The binder covers a loop and a neighbouring helix on its target, a peptidoglycan binding-like domain-containing protein. This surface consists mostly of small side chains, with a histidine in the loop and a lysine near the helix's end.

Target: MFSRPVFKRAALLTSSAAVALVGLAGTATAATSAPYLAYGSQGDGVRCVQAAVNWSHVAPTRLEEDGIWGDRTQSGVVTFQTAKLGGAQADGVVGPDTGDKMLAVLGQNPAMYEFCYDVLPSHY

Starting binder: SSMSVEEKIAALEKISKIFAKEFAKILERILKNPDGDEEDDAEEIADFLENFKNATLQVLLAQ

Here is the predicted structure of the unmutated complex.
């Protein structure tokens, strides 16, 4: 499970007080979470979000796993959150609580889990 | 996560509204494209209904 003891490099400082503070890599012992993902986000984190939504089989339409967070991805994430976390937590933003659920789905494929672990926010 | 009965009802209402809105879009597209592949359209509807079932069961069976 923890074949990669490297902590997530998300800027923990940006999640609590300073939005713009970047997590530091290298010799630091403190781990940082991956950035939150939201409408308009792009890249591998979004591709992982889209895969998790598709593999969960709870969204009304299949998402293209293109790494571009538009209207369909937004609706899919809200649906995913409603089904997995409940309506009160369905804010359309992928933070650590949603990321935990997405990684649980992606764990169906260990290689995909390991890749997405680095780019999804989570508590792991 | 554990949901109360009230939270489950609210989640089901939200899921139903989301799916109803998306179903209307699917039907509009099918009706506007009469030359579309009927087998592909039927498969899309079947997948939609399967996912609606999965989403509702996920909420109902949540522990």
């Amino acid at each position: 499970m923890f074949s990669r003891p490297v902590f997530k490099r998300a800027a923990l400082l940006t999640s609590s007080a300073a939005v713009a503070l970047v997590g530091l890599a290298g010799t630091a012992t403190a781990a940082t979470s991956a950035p939150y993902l939201a409408y308009g986000s792009q890249g591998d984190g979004v591709r992982c979000v889209q895969a998790a939504v598709n593999w969960s089989h709870v969204a009304p339409t299949r998402l293209e796993e293109d790494g571009i967070w538009g209207d369909r991805t937004q609706s899919g994430v809200v649906t995913f959150q409603t089904a997995k976390l409940g309506g009160a937590q369905a804010d359309g933003v992928v933070g650590p609580d949603t990321g935990d659920k997405m990684l649980a789905v992606l764990g169906q494929n260990p290689a995909m889990y390991e890749f997405c672990y680095d780019v999804l926010p989570s508590h792991y | 996560s554990s949901m109360s009965v009230e939270e489950k009802i609210a989640a089901l209402e939200k899921i139903s509204k989301i799916f109803a809105k998306e179903f209307a879009k699917i039907l509009e597209r099918i009706l506007k494209n009469p030359d579309g592949d009927e087998e592909d359209d039927a498969e899309e509807i079947a997948d939609f209904l399967e996912n609606f079932k999965n989403a509702t069961l996920q909420v109902l069976l949540a522990q």

The 63-residue minibinder lays two helices across the target's His57–Pro60 loop segment and Thr79–Lys84 helical stretch. All complexes here are modelled, so structures and binding outcomes alike are predictions, not measurements. Each variant carries binder mutations and is compared with the incumbent, the best design so far.

Leu49, in helix 2, makes no steady target contact. Is Leu49Phe likely to harm binding?

Prediction: No, it is likely beneficial, and this variant becomes the incumbent. Phe49 also stays off the target, but binder Lys14 gains a hydrogen bond to the target's Ala90 backbone, and binder Ile18 settles against target Thr79. The larger ring may act indirectly, adjusting how the helices sit.

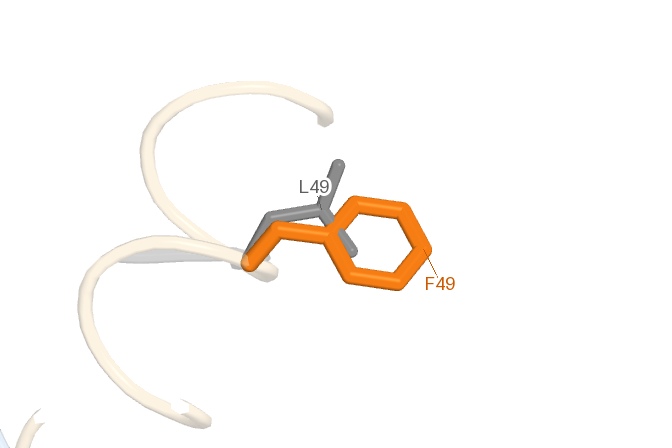
Leu49Phe, with the old binder overlaid on the new pose: old side chains are gray, new ones orange, and target residues, here too distant to draw, blue. In every panel, a dashed line is a polar contact in that particular model; the description keeps to bonds found in a majority of the models.

Phe48, in helix 2, rests against target Pro60. Would Phe48Leu bind better or worse than the incumbent?

Prediction: Worse; computed binding drops. Leucine still meets Pro60, but binder Lys14 loses its hydrogen bond. A flat aromatic face probably suits the proline ring better than a branched chain.

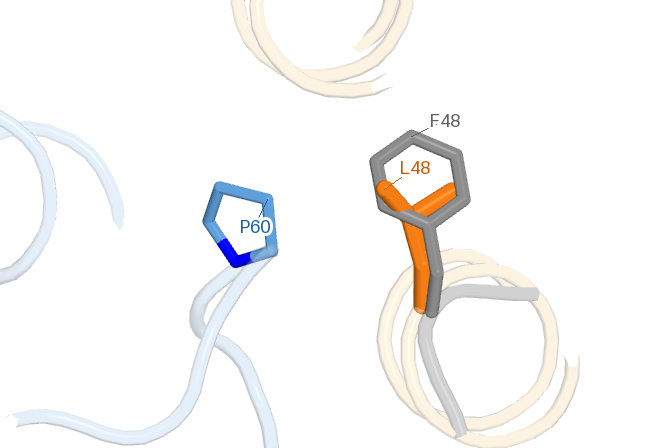
Phe48Leu beside target Pro60.

In helix 1, Ile18 and Phe19 both touch target Pro60 and Thr79, Phe19 also reaches Ala59, and Leu31 has no steady partner. Helix 2's Gln58 contacts target Ala83 and hydrogen-bonds to Lys84. Does Ile18Leu+Phe19Tyr+Leu31Phe+Gln58Met hurt binding?

Prediction: Yes, modelled binding suffers badly, and the binder cannot be placed reliably. Reshaping central packing while removing a hydrogen bond may be responsible, but no single mutation can be blamed.

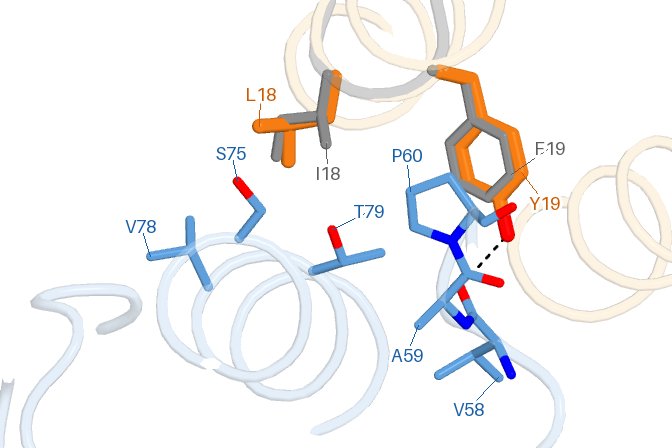
Phe19Tyr and Ile18Leu near target Ala59, Pro60 and Thr79.

Glu28, in helix 1, has no lasting contact with the target. Is Glu28Trp likely to be harmful?

Prediction: Yes, it is expected to weaken binding. Tryptophan finds no steady partner either, and the contacts do not explain the loss.

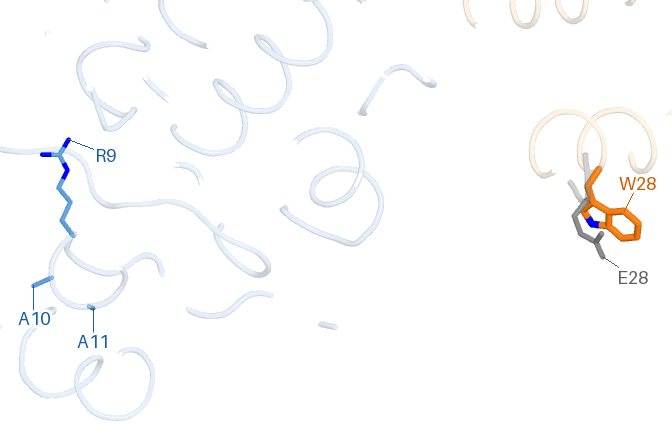
Glu28Trp with target Arg9, Ala10 and Ala11.

Phe48Ile replaces the binder ring lying against target Pro60. Would this variant bind better or worse?

Prediction: Worse; predicted binding falls. Isoleucine only grazes Pro60, and binder Lys14 again loses its hydrogen bond. Together with the leucine result, this suggests that hydrophobicity alone cannot replace the ring.

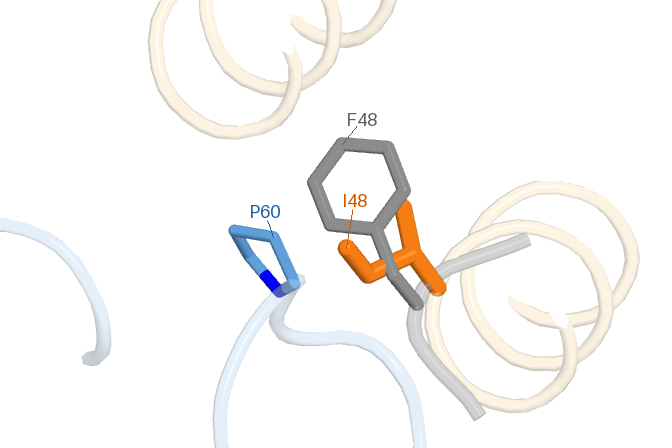
Phe48Ile beside target Pro60.

Lys14, in helix 1, lies along target Thr82 and hydrogen-bonds to the Ala90 backbone. Does Lys14Ala hurt binding?

Prediction: Yes, it hurts computed binding. Alanine scarcely reaches Thr82 and cannot make the bond, although binder Val59 gains contact with target Ala83. Lysine's reach probably matters here.

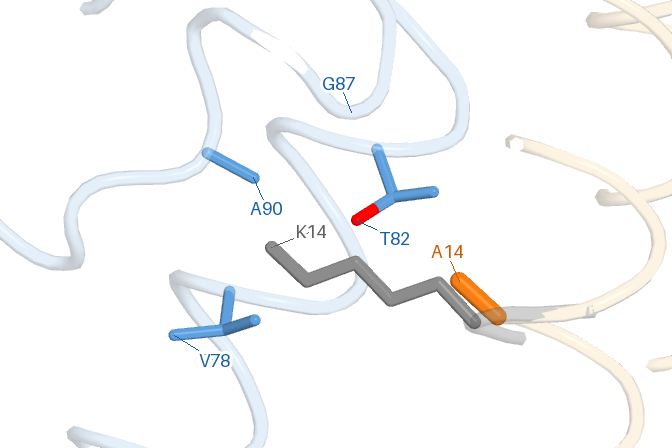
Lys14Ala among target Val78, Thr82, Gly87 and Ala90.

Met3, in the binder's opening loop, touches target Gly86, while binder Phe19 spans target Ala59, Pro60 and Thr79. In helix 2, Asn51 contacts target His57 and Val58 and hydrogen-bonds to the Ala59 backbone, and Gln58 engages target Ala83 and Lys84. Is Met3Tyr+Phe19Leu+Asn51Arg+Gln58Glu likely to be harmful?

Prediction: Yes, predicted binding is far worse, with no dependable binding arrangement. Losing a ring and crowding arginine against the target loop are plausible causes, though neither is isolated.

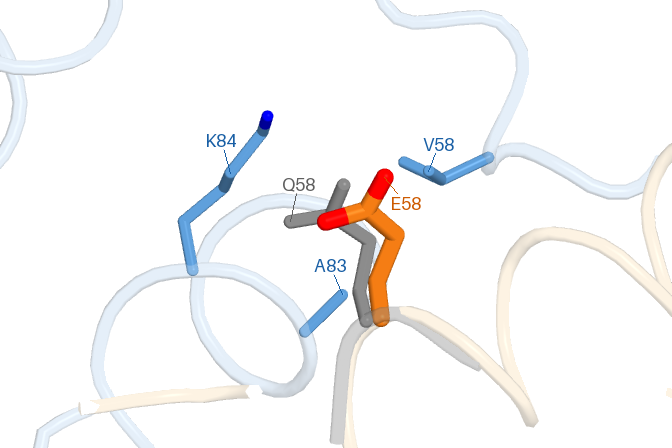
Gln58Glu overlaid on the incumbent's pose, near target Val58, Ala83 and Lys84.

Ala55, in helix 2, sits against target Val58. If you ordered Ala55Thr, should you expect better or worse binding?

Prediction: Worse; modelled binding declines. Threonine keeps that contact and hydrogen-bonds to the target backbone at His57 and Val58, and binder Asn51 and Gln58 gain backbone bonds too. However, binder Lys14, Ile18 and Asn51 lose contact with target Ala90, Thr79 and His57, respectively. The extra bulk seems to shift the interface, costing more than the new bonds return.

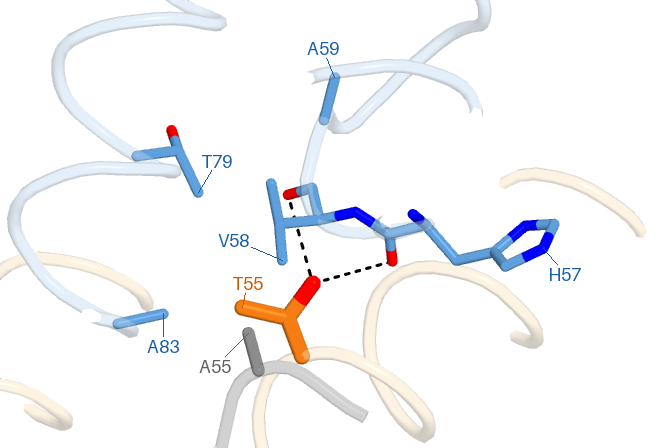
Ala55Thr beside target His57, Val58 and Ala59.

Binder Lys14 contacts target Thr82 and Ala90, Ile18 meets target Pro60 and Thr79, and Ala55 meets target Val58. Helix 1's Glu22 touches target Pro60 and hydrogen-bonds to Ser75. Does Lys14Arg+Ile18Ala+Glu22Leu+Ala55Asp hurt binding?

Prediction: Yes, the computed loss is large, and no trustworthy placement emerges. Pressing a charged aspartate against valine could be costly, but the other mutations may contribute.

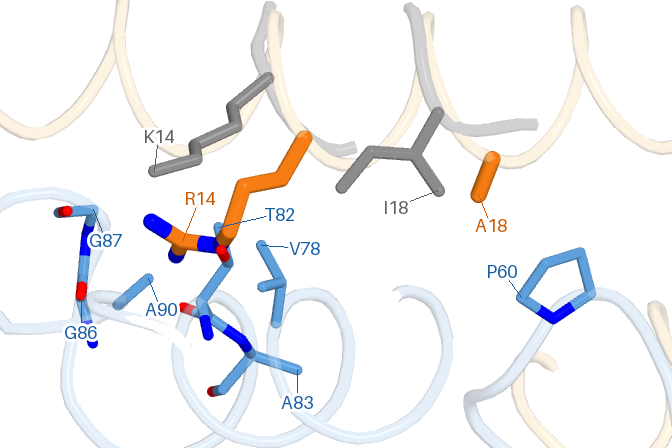
Lys14Arg and Ile18Ala overlaid on the incumbent's pose, near target Pro60, Val78, Thr82 and Ala90.

Binder Ile18 bridges target Pro60 and Thr79. Is Ile18Tyr on its own likely to be harmful?

Prediction: Yes, it is predicted to be very harmful, leaving the binder's position uncertain. Tyrosine's long, rigid side chain probably does not fit where the target's loop and helix meet.

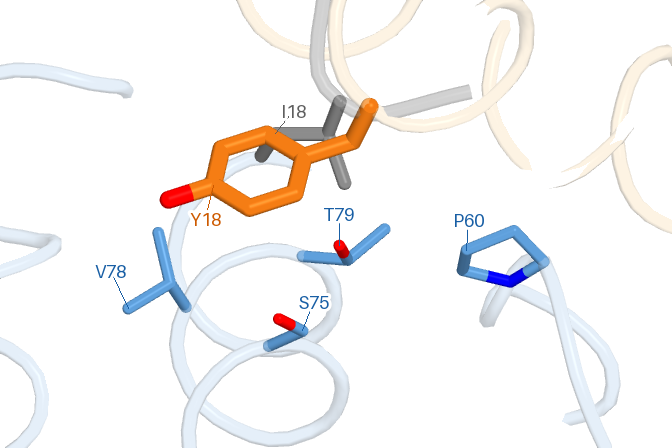
Ile18Tyr among target Pro60, Ser75, Val78 and Thr79.

The binder's loop residue Met3 touches only target Gly86. Would Met3Trp bind better or worse?

Prediction: Better; predicted binding improves, and Met3Trp joins Leu49Phe in the incumbent. Tryptophan spreads over target Lys84, Leu85 and Gly86, its broad ring likely covering the helix end more fully. Binder Lys14 loses its bond to target Ala90, so that bond appears dispensable.

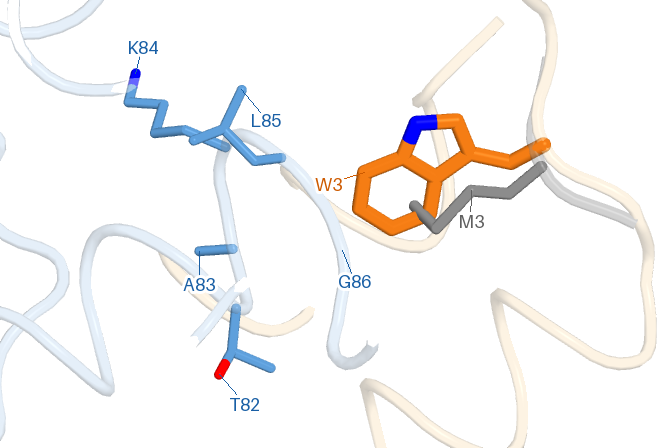
Met3Trp beside target Lys84, Leu85 and Gly86.

In helix 1, Phe19 covers target Ala59, Pro60 and Thr79, Ile26 touches target Thr61, and Arg29 lies near the similarly charged target Arg72. Helix 2's Leu61 has no steady partner. Does Phe19Tyr+Ile26Leu+Arg29Lys+Leu61Val hurt binding?

Prediction: Yes, modelled binding weakens. Tyr19 keeps Pro60 and hydrogen-bonds to the target's Val58 and Ala59 backbone, but leaves Thr79. The other new residues make no steady contact, and binder Glu22 and Asn51 lose target Ser75 and Val58, respectively. Lost packing may outweigh the new bonds and reduced repulsion, though the individual effects cannot be separated.

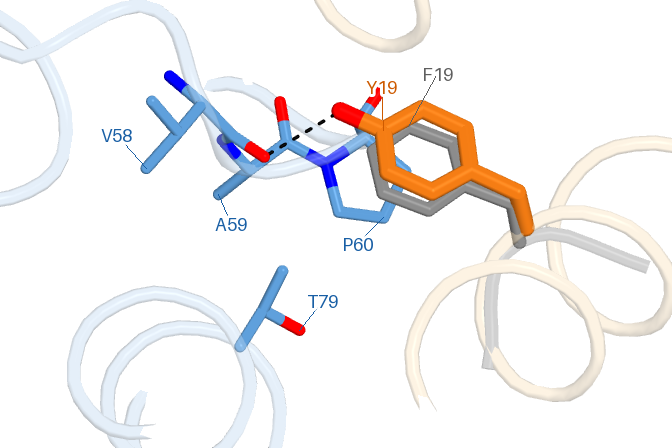
Phe19Tyr among target Val58, Ala59, Pro60 and Thr79.

In helix 1, Ala11 brushes target Thr82 and Gly87, and Ile15 rests on target Thr82 and Ala83. In helix 2, Gln58 contacts target Ala83 and hydrogen-bonds to Lys84, while Leu61 stays clear. Is Ala11Ser+Ile15Leu+Gln58Asp+Leu61Asn likely to be harmful?

Prediction: No, it is expected to help, and all four mutations enter the incumbent. Asp58 keeps both partners and forms a salt bridge with Lys84. Ser11 and binder Lys14 hydrogen-bond to the target's Gly87 backbone, Leu15 keeps only Thr82, and Asn61 remains unengaged. Binder Val59 gains target Ala83, while Glu22 loses target Ser75. Charge pairing and backbone bonding around the helix end plausibly explain the gain, but no mutation earns the credit alone.

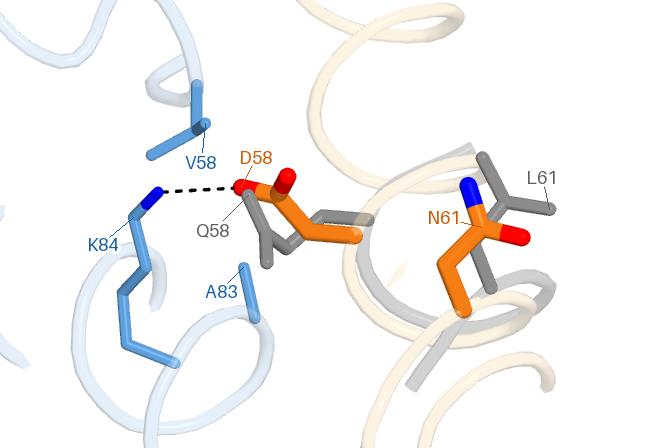
Gln58Asp and Leu61Asn with target Val58, Ala83 and Lys84.

Binder Asn51 lies against target His57 and Val58 and hydrogen-bonds to the Ala59 backbone. Would Asn51His bind better or worse?

Prediction: Neither; computed binding is about the same, and the incumbent stays. Histidine preserves these interactions and adds packing against Ala59, apparently doing much the same job as asparagine.

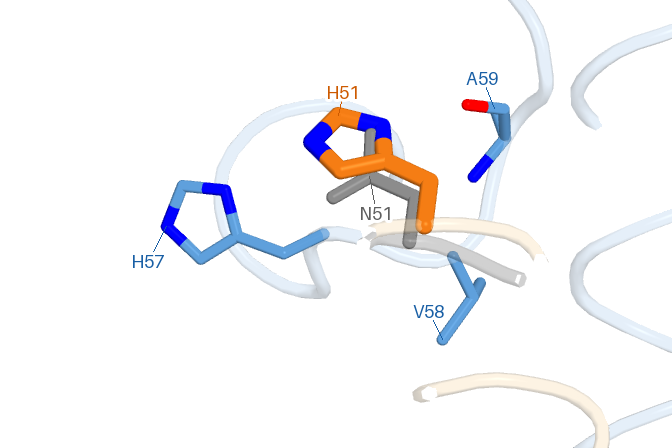
Asn51His beside target His57, Val58 and Ala59.

Binder Leu15 touches target Thr82, Phe19 covers target Ala59, Pro60 and Thr79, Asp58 pairs with target Lys84, and Val59 meets target Ala83. Does Leu15Glu+Phe19Lys+Asp58Gly+Val59Trp hurt binding?

Prediction: Yes, predicted binding falls sharply, without a credible complex. The combination puts charges at hydrophobic contacts, removes the salt bridge and adds bulk, any of which could contribute.

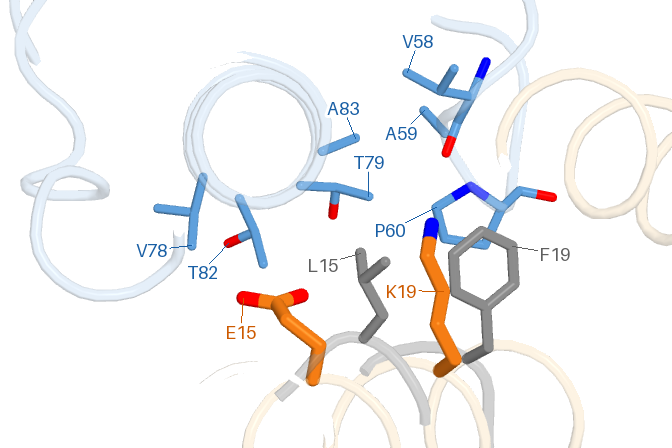
Phe19Lys and Leu15Glu overlaid on the incumbent's pose, near target Ala59, Pro60, Thr79 and Thr82.

Binder Ile18 now only brushes target Pro60, Val78, Thr79 and Thr82. Is Ile18Asn likely to be harmful?

Prediction: Yes, weaker binding is expected. Asparagine brushes the same residues; binder Glu22 regains its bond to target Ser75, while Asp58 loses target Ala83. A polar amide may give up water here without finding a partner, so even light contacts can matter.

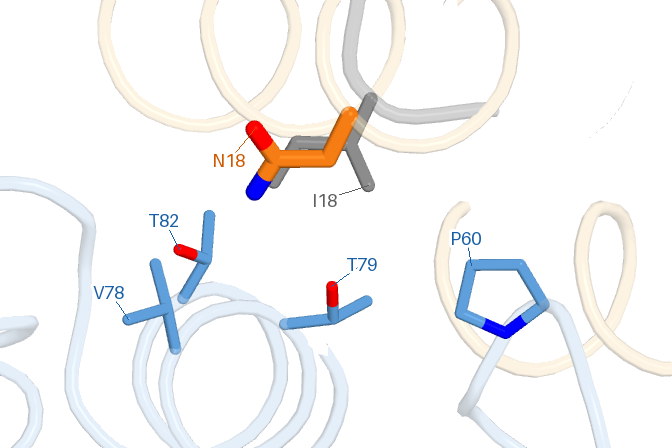
Ile18Asn among target Pro60, Val78, Thr79 and Thr82.

Asn51Met replaces the binder amide that touches target His57 and Val58 and bonds to the Ala59 backbone. Would this variant bind better or worse?

Prediction: Neither; modelled binding is essentially unchanged, and Asn51 stays. Methionine rests against His57 and Ala59 without the hydrogen bond, suggesting that packing can substitute for it.

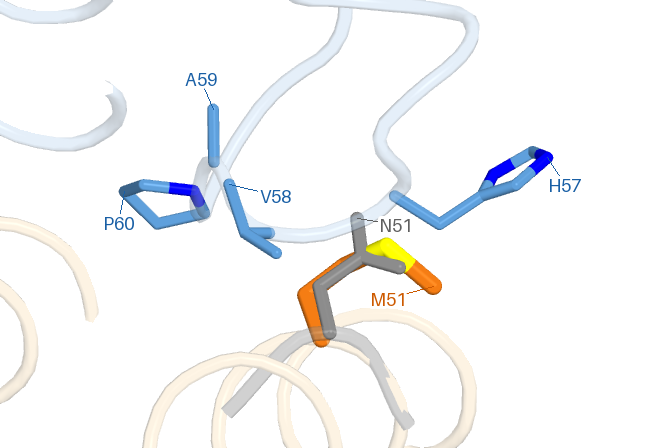
Asn51Met beside target His57, Val58, Ala59 and Pro60.

The best design overall is Met3Trp+Ala11Ser+Ile15Leu+Leu49Phe+Gln58Asp+Leu61Asn. It is predicted to bind far better than the starting binder, with a confidently modelled interface.

Final binder: SSWSVEEKIASLEKLSKIFAKEFAKILERILKNPDGDEEDDAEEIADFFENFKNATLDVLNAQ

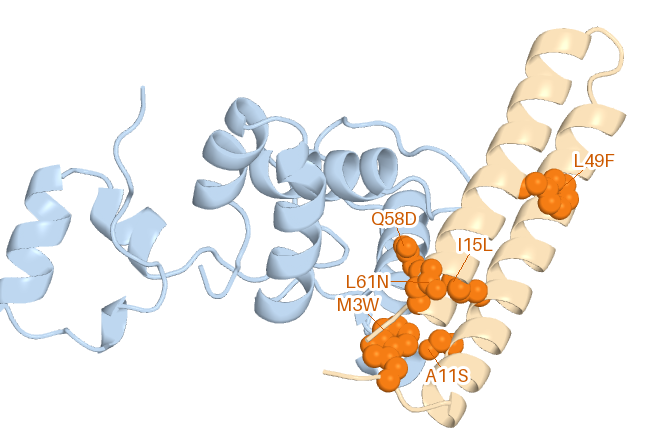
The final complex, with the target pale blue, the binder pale orange and side chains that differ from the start as orange spheres.

Along the target loop, the predictions favor phenylalanine at binder position 48 against target Pro60, a small alanine at 55 against target Val58, and a medium-sized hydrophobic isoleucine at 18. Binder Phe19 spans loop and helix and seems worth keeping, although it is only ever changed alongside other residues. Position 51 accepts asparagine, histidine or methionine, and Phe49 appears to help indirectly.

Around the target's helix end, they favor a broad tryptophan at binder position 3 and lysine's reach at 14. They also favor a combination that includes Ser11 bonding to target Gly87, Leu15 against target Thr82 and acidic Asp58 opposite target Lys84.

They argue against branched aliphatic replacements at binder position 48, tyrosine or asparagine at 18, shortening at 14, added bulk at 55, tryptophan at 28 and, less certainly, charges at hydrophobic contacts. Extra hydrogen bonds alone do not ensure better predicted binding, particularly when existing packing is lost.